User: The target is a spore coat protein from an unclassified Paenibacillus, possibly just one domain of it: MIQSGEIEGVRLINLTVHNDNRGWLCELVREDDDFYQRFGQLYVVNNYQANVVRAFHMHKEQDEIFIVTSGAIQFILVDEREDCRTFKTMKRVVMDGNRPQALTVPRGVQHGSMALVDGAQITALTTQPYRAGHPDEVRVPSDHYGDIWGLGGW

The starting design is a 94-residue minibinder: DDEENEEINALARLLINAGEKDAAKILKEFLERLEKFLDENGGKLSKPIAEDLESILKMMRILEERFKNGDDSEKKTILQQIKPVARNYLEYVR

Predicted starting complex, target first:
Amino acid sequence: MIQSGEIEGVRLINLTVHNDNRGWLCELVREDDDFYQRFGQLYVVNNYQANVVRAFHMHKEQDEIFIVTSGAIQFILVDEREDCRTFKTMKRVVMDGNRPQALTVPRGVQHGSMALVDGAQITALTTQPYRAGHPDEVRVPSDHYGDIWGLGGW
Amino acid sequence: DDEENEEINALARLLINAGEKDAAKILKEFLERLEKFLDENGGKLSKPIAEDLESILKMMRILEERFKNGDDSEKKTILQQIKPVARNYLEYVR
């Protein structure tokens, strides 16, 4: 019984871009941004080909910010917080580098991504560093919510 | 406006059932009308509604470009990707 809609704590934020005759500068995250909490880890995921899916992941003790400045990515989020009013809500977000945005993903929200073009990149800022011996991660298969990526198993 | 919305809704329903021969024309018209709707009405929409419709528009634009440039196998895959986006649009505007 998953419904489409807004998820509590998920925000899509337009980032500030400064242009001049040489190019542009995009401010990603400032310490005084109201969506910033704390630094844990900053990393980039590069997808060599369109249709690469990375799903689904959920964290119990960390929050994440995802940013796309190059290429295009579809994110799918599902609220698995049983005590939240948006429990079982699914949200689809398409982000691309032509208008850079930040997406906030609270703990307890399942998330996945699909690259929409070759070379699409995701920049991620988390509130905790990755710990290989004790990862804060709950995974379910990419088809857990059905064939929602449109790849059909062909 | 109800008439403009119903026209876009009809195109989305056609996309759900489109084949390779029909999809490009239907998708082009869907994009043109949705883009026009957002240009004329985006400032009047709530932020969550505008964001969701903009994501649908972005996705369909990307899928159209890949469809035009793709071989038969890629076109088949892209058709399967168009359908859930069209369904998402219809669920959202219901």

How does it sit?

Advisor: Mainly through its third helix. Binder S55, K58, M59 and I62 cover target V93, V94 and L116, with polar contacts on either side, while Q81 on the fourth helix reaches target N51 and G150. All structures and effects here come from computation, not experiment. Each step is compared with the incumbent, the best design so far.

User: What do P48E and R66L do together?

Advisor: Binder P48 rests against target E6, and R66 hydrogen-bonds to target N51 and the L116 backbone. The pair is expected to hurt badly, leaving no reliable placement. Glutamate may repel E6, and leucine's side chain cannot hydrogen-bond, but their effects are not separable.

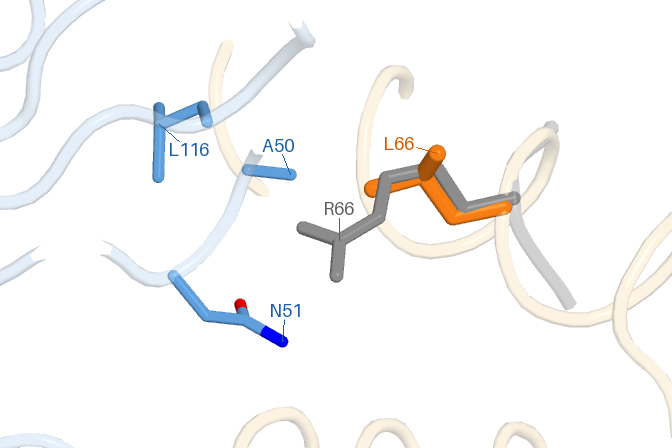
R66L overlaid on the earlier pose near target N51 and L116, with the old side chain gray, the new one orange and target residues blue. Here and below, any dashes link polar atoms that lie close in one sampled model; the text counts only contacts that most of the models share.

User: How about P48W with T77K?

Advisor: P48 touches target E6, while T77 grazes N51, G150 and L151. This variant is more likely to bind, by the model, and becomes the incumbent. W48 covers target G5 and E6, K77 lies against W154, and binder E51 no longer sits near the like-charged E6. Added contact surface may explain the gain, though neither substitution can claim it alone.

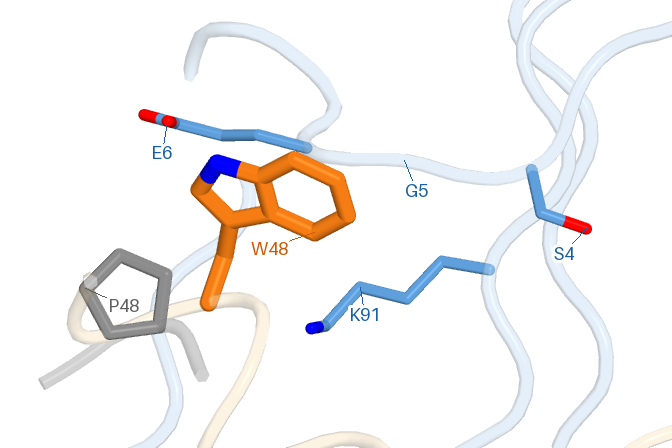
P48W beside target G5 and E6.

User: And E51K?

Advisor: In the incumbent, E51 touches target L12 and forms a salt bridge with K91. Reversing its charge is expected to hurt severely. The complex becomes uncertain, probably because attraction to K91 turns into repulsion.

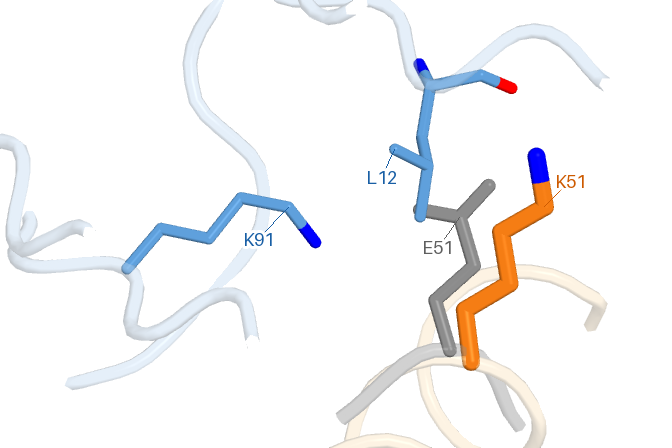
E51K superimposed on the earlier pose, with target L12 and K91.

User: What about R66N?

Advisor: R66 currently hydrogen-bonds to the target's L116 backbone. With asparagine, the design is far less likely to bind, by the model, and has no dependable pose. Though polar, asparagine is probably too short to reach.

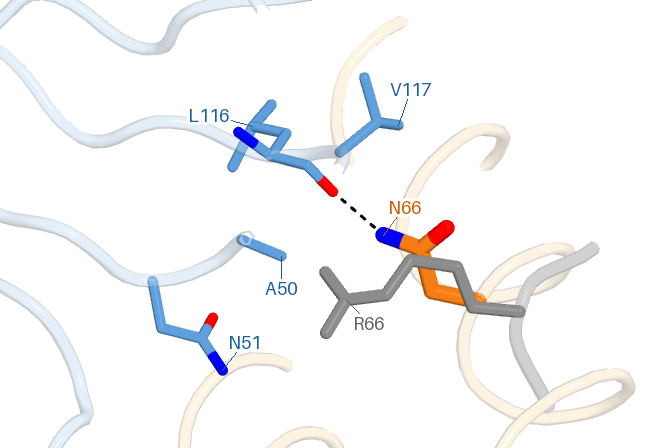
R66N near target N51 and L116.

User: What does Q81V do?

Advisor: Q81 hydrogen-bonds to target N51 and touches L151. Valine is expected to help, and is carried forward. It meets target M114, while binder M59, Q80 and P84 gain contacts with target Q74, G153 and I148, respectively. A compact hydrophobic group seems to let the helices seat more closely, outweighing the lost hydrogen bond.

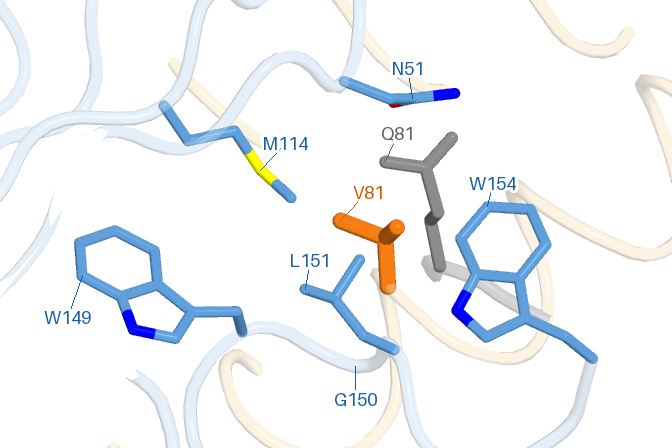
Q81V among target N51, M114 and L151.

User: Suppose R66H and P84A go in together.

Advisor: R66 bonds to target N51 and the L116 backbone, and P84 nestles against I148 and G150. This step is expected to hurt greatly, and no convincing complex emerges. Histidine lacks arginine's reach and alanine offers less surface than proline, so either could be responsible.

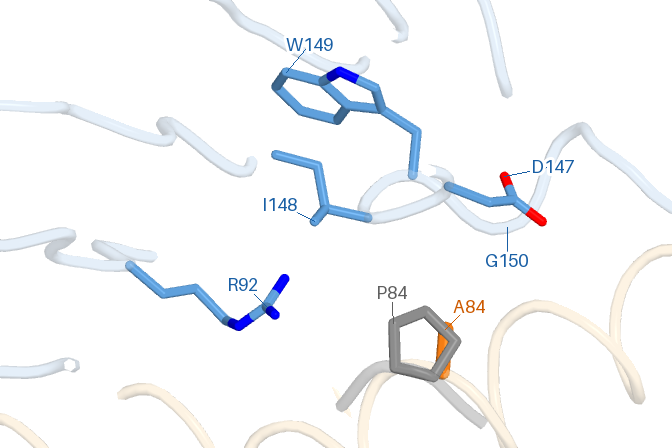
P84A laid over the earlier pose, near target I148 and G150.

User: And E74D with E91K?

Advisor: Binder E74 only brushes target N51, whereas E91 hydrogen-bonds to both the side chain and backbone of S4. By the model, the variant is much less likely to bind. Its placement is unresolved. Lysine cannot accept hydrogen bonds as glutamate does, a plausible cause, but E74D may contribute.

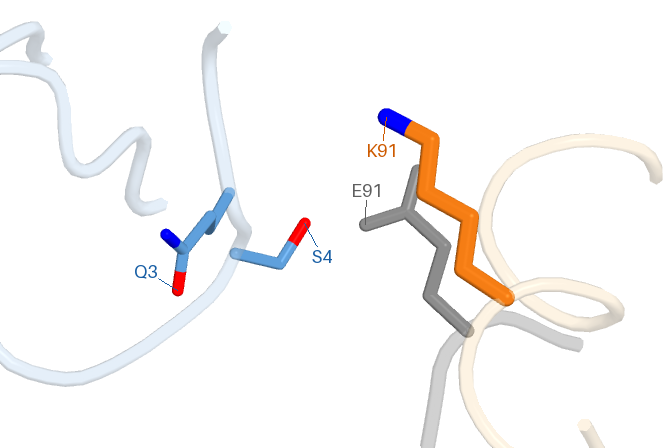
E91K beside target Q3 and S4.

User: What happens with S55V?

Advisor: S55 fits against target V93 and V94 and hydrogen-bonds to the V94 backbone. Valine is expected to hurt a great deal, with no trustworthy pose remaining. Despite the hydrophobic neighbours, this spot apparently needs serine's hydroxyl, its small size, or both.

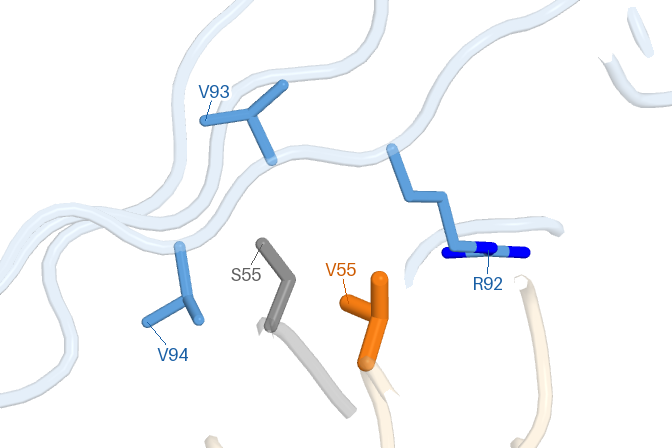
S55V against target V93 and V94.

User: What about D52Y?

Advisor: D52 makes a salt bridge with target K91. Tyrosine leaves the design far less likely to bind, by the model. It fails to dock clearly, presumably because a bulky neutral ring cannot replace that charge pair.

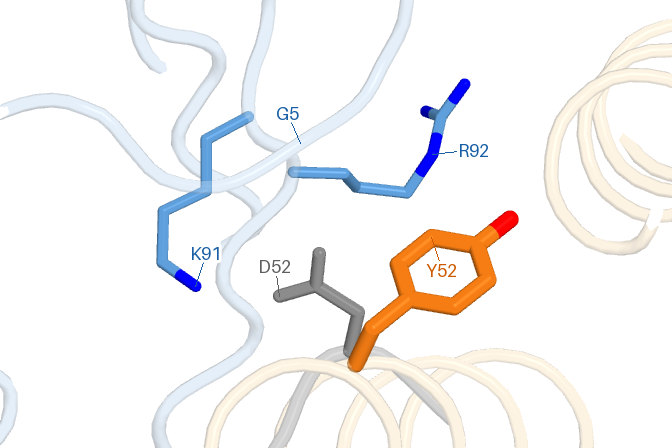
D52Y overlaid on the earlier pose, near target K91 and R92.

User: How does Q80R fare?

Advisor: Q80 leans on target G153. Arginine is expected to make no real difference, so the incumbent stands. It hydrogen-bonds to the backbone at G152 and G153 and touches G153 and W154. Bonds to this glycine-rich tail may be worth little if it is flexible.

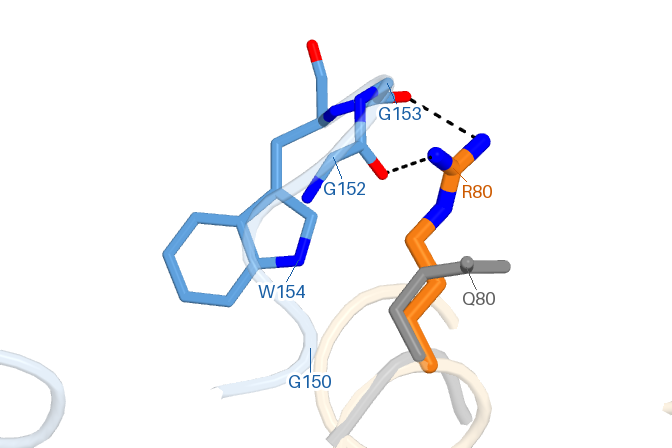
Q80R alongside target G152, G153 and W154.

User: What if D52R is paired with Y92D?

Advisor: D52 pairs with target K91, and binder Y92 rests on S4. Together the substitutions are expected to hurt heavily, leaving the arrangement in doubt. Arginine would face another positive charge, and aspartate removes an aromatic contact; both could matter.

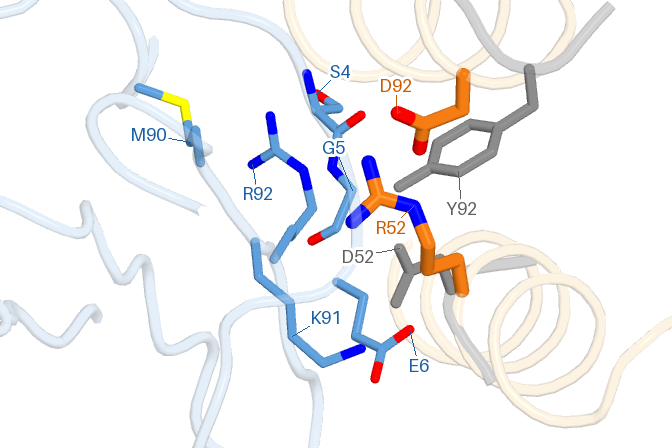
D52R and Y92D superimposed on the earlier pose, with target S4 and K91.

User: And K58R?

Advisor: K58 lies along target V94 and hydrogen-bonds to Q101. By the model, arginine makes the design much less likely to bind. No firm pose results. The charge is unchanged, so the broader tip may fit poorly, though the contacts do not settle this.

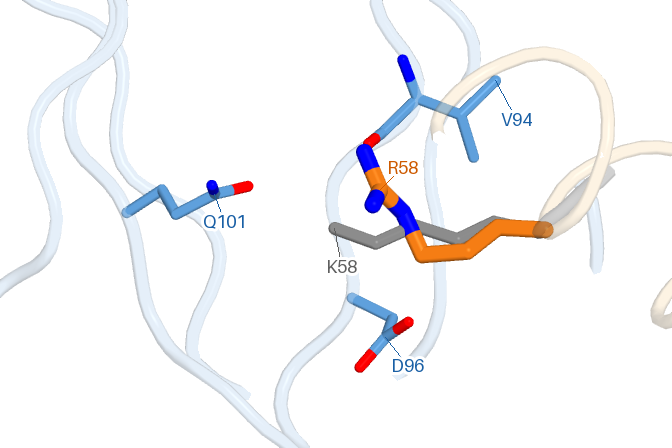
K58R placed on the earlier pose, near target V94, D96 and Q101.

User: What comes of S55W with E91K?

Advisor: S55 touches target V93 and V94, bonding to the latter's backbone, and E91 bonds to S4. The combination is expected to hurt sharply, and the binder finds no clear seat. Tryptophan probably crowds the strand, but lysine also removes the S4 partner, so blame is unassigned.

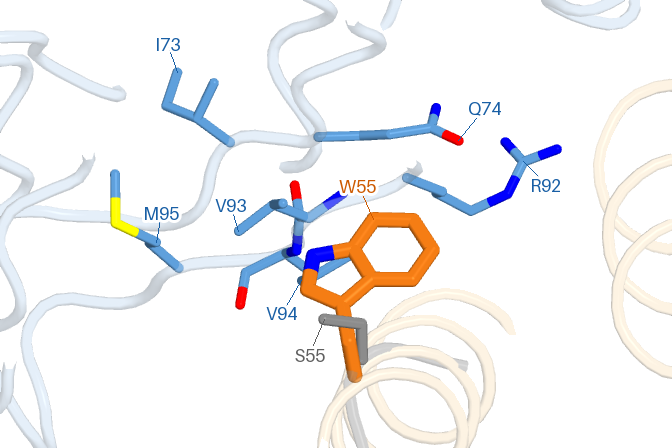
S55W overlaid on the earlier pose, by target V93 and V94.

User: How about V81I?

Advisor: V81 contacts target M114. Isoleucine is expected to help, making this the new incumbent. It keeps the same partner, and its extra carbon probably fills the space more snugly.

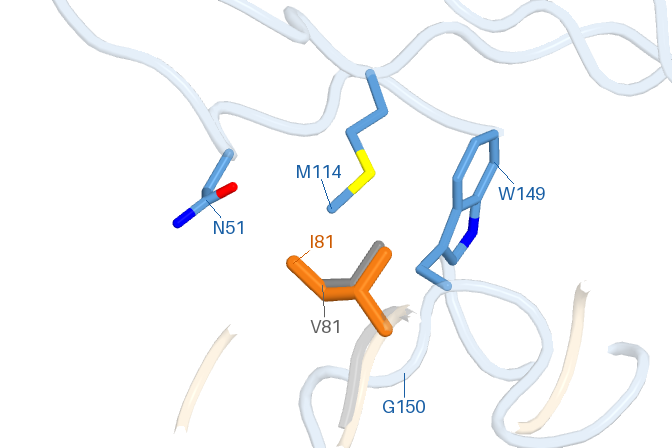
V81I next to target M114.

User: What does M60H do?

Advisor: Binder M60 has no lasting contact with the target. Histidine there makes the design far less likely to bind, by the model. It makes no steady contact either, but binder E91 loses its bond to the target's S4 backbone. Local contacts do not explain this; the binder's own packing may be disturbed.

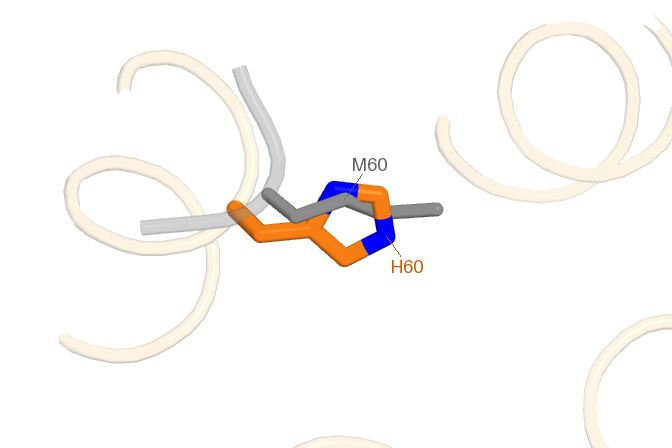
M60H, with no target residue near enough to show.

User: And N41E with Q80G?

Advisor: N41, on the second helix, has no consistent target partner, while Q80 touches target G153 and W154. The pair is expected neither to help nor to hurt, and is not kept. E41 still lacks a partner, and G80 just skims target G150, suggesting that the side chain at 80 contributes little.

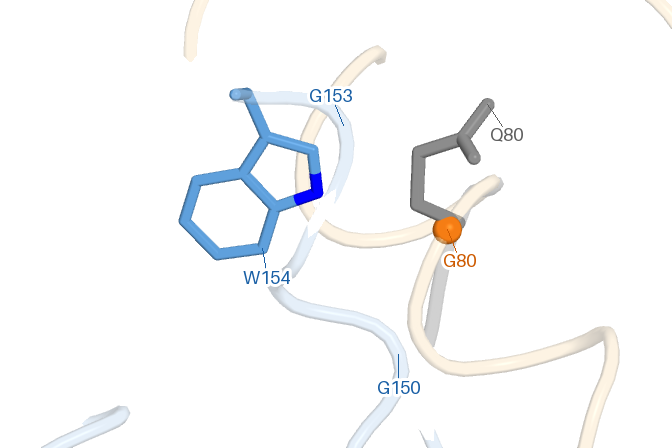
Q80G near target G150, G153 and W154.

User: What about Q80G with V85G?

Advisor: Q80 meets target G153 and W154, and V85 lightly touches Q74 and R92. This step is expected to hurt substantially. The pose shifts: G80 loses steady contact and G85 merely grazes target D147. Binder W48 and S55 gain contacts with target S4 and W154, respectively, and E54 pairs with R99. However, D52 loses target K91, K77 loses W154 and P84 loses I148. Two glycines may loosen the fourth helix, although V85G never appears alone.

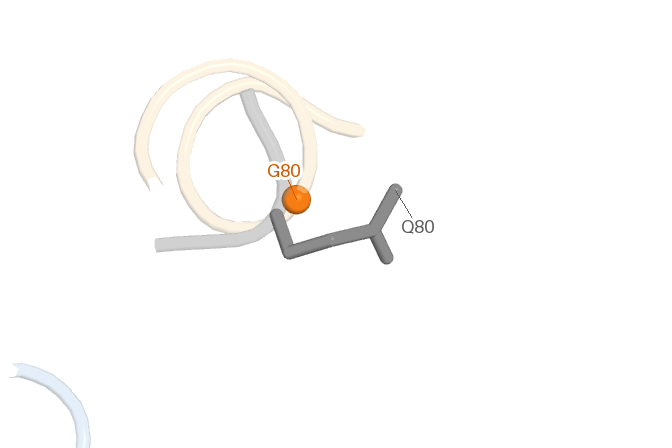
Q80G with the old binder laid onto the new pose, and no target residue close enough to draw.

User: Which design comes out best overall?

Advisor: The one carrying P48W, T77K and Q81I. By the model, it is far more likely to bind than the start, and its interface is confidently predicted. Its sequence is: DDEENEEINALARLLINAGEKDAAKILKEFLERLEKFLDENGGKLSKWIAEDLESILKMMRILEERFKNGDDSEKKKILQIIKPVARNYLEYVR

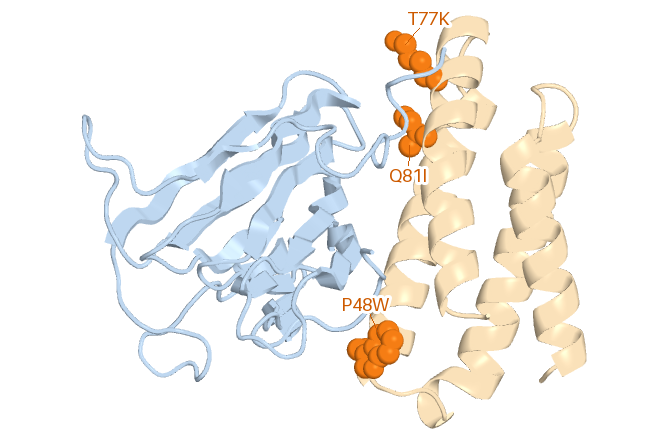
The final complex, with the target pale blue, the binder pale orange and side chains that differ from the start as orange spheres.

User: What does this target want from a binder?

Advisor: The predictions favor a third helix with a hydrophobic centre and precise polar contacts. Small S55 bonds to the target's V94 backbone, while M59 and I62, never varied here, cover L116. Acidic E51 and D52 pair with target K91, lysine at 58 bonds to Q101, and a long arginine at 66 reaches N51 and the L116 backbone.

On the fourth helix, they favor a branched hydrophobic residue at 81 against target M114, with isoleucine ahead of valine and glutamine. W48 over target G5 and E6 and K77 against W154 are favored as a pair. Binder P84 against target I148, and E91 and Y92 at S4, look worth keeping, though they change only alongside other substitutions. Position 80 appears tolerant.

The predictions argue against losing either acid facing target K91, enlarging S55, shortening R66, swapping K58 for arginine, or placing glycines at both 80 and 85. They also favor keeping M60, even though it makes no steady contact with the target.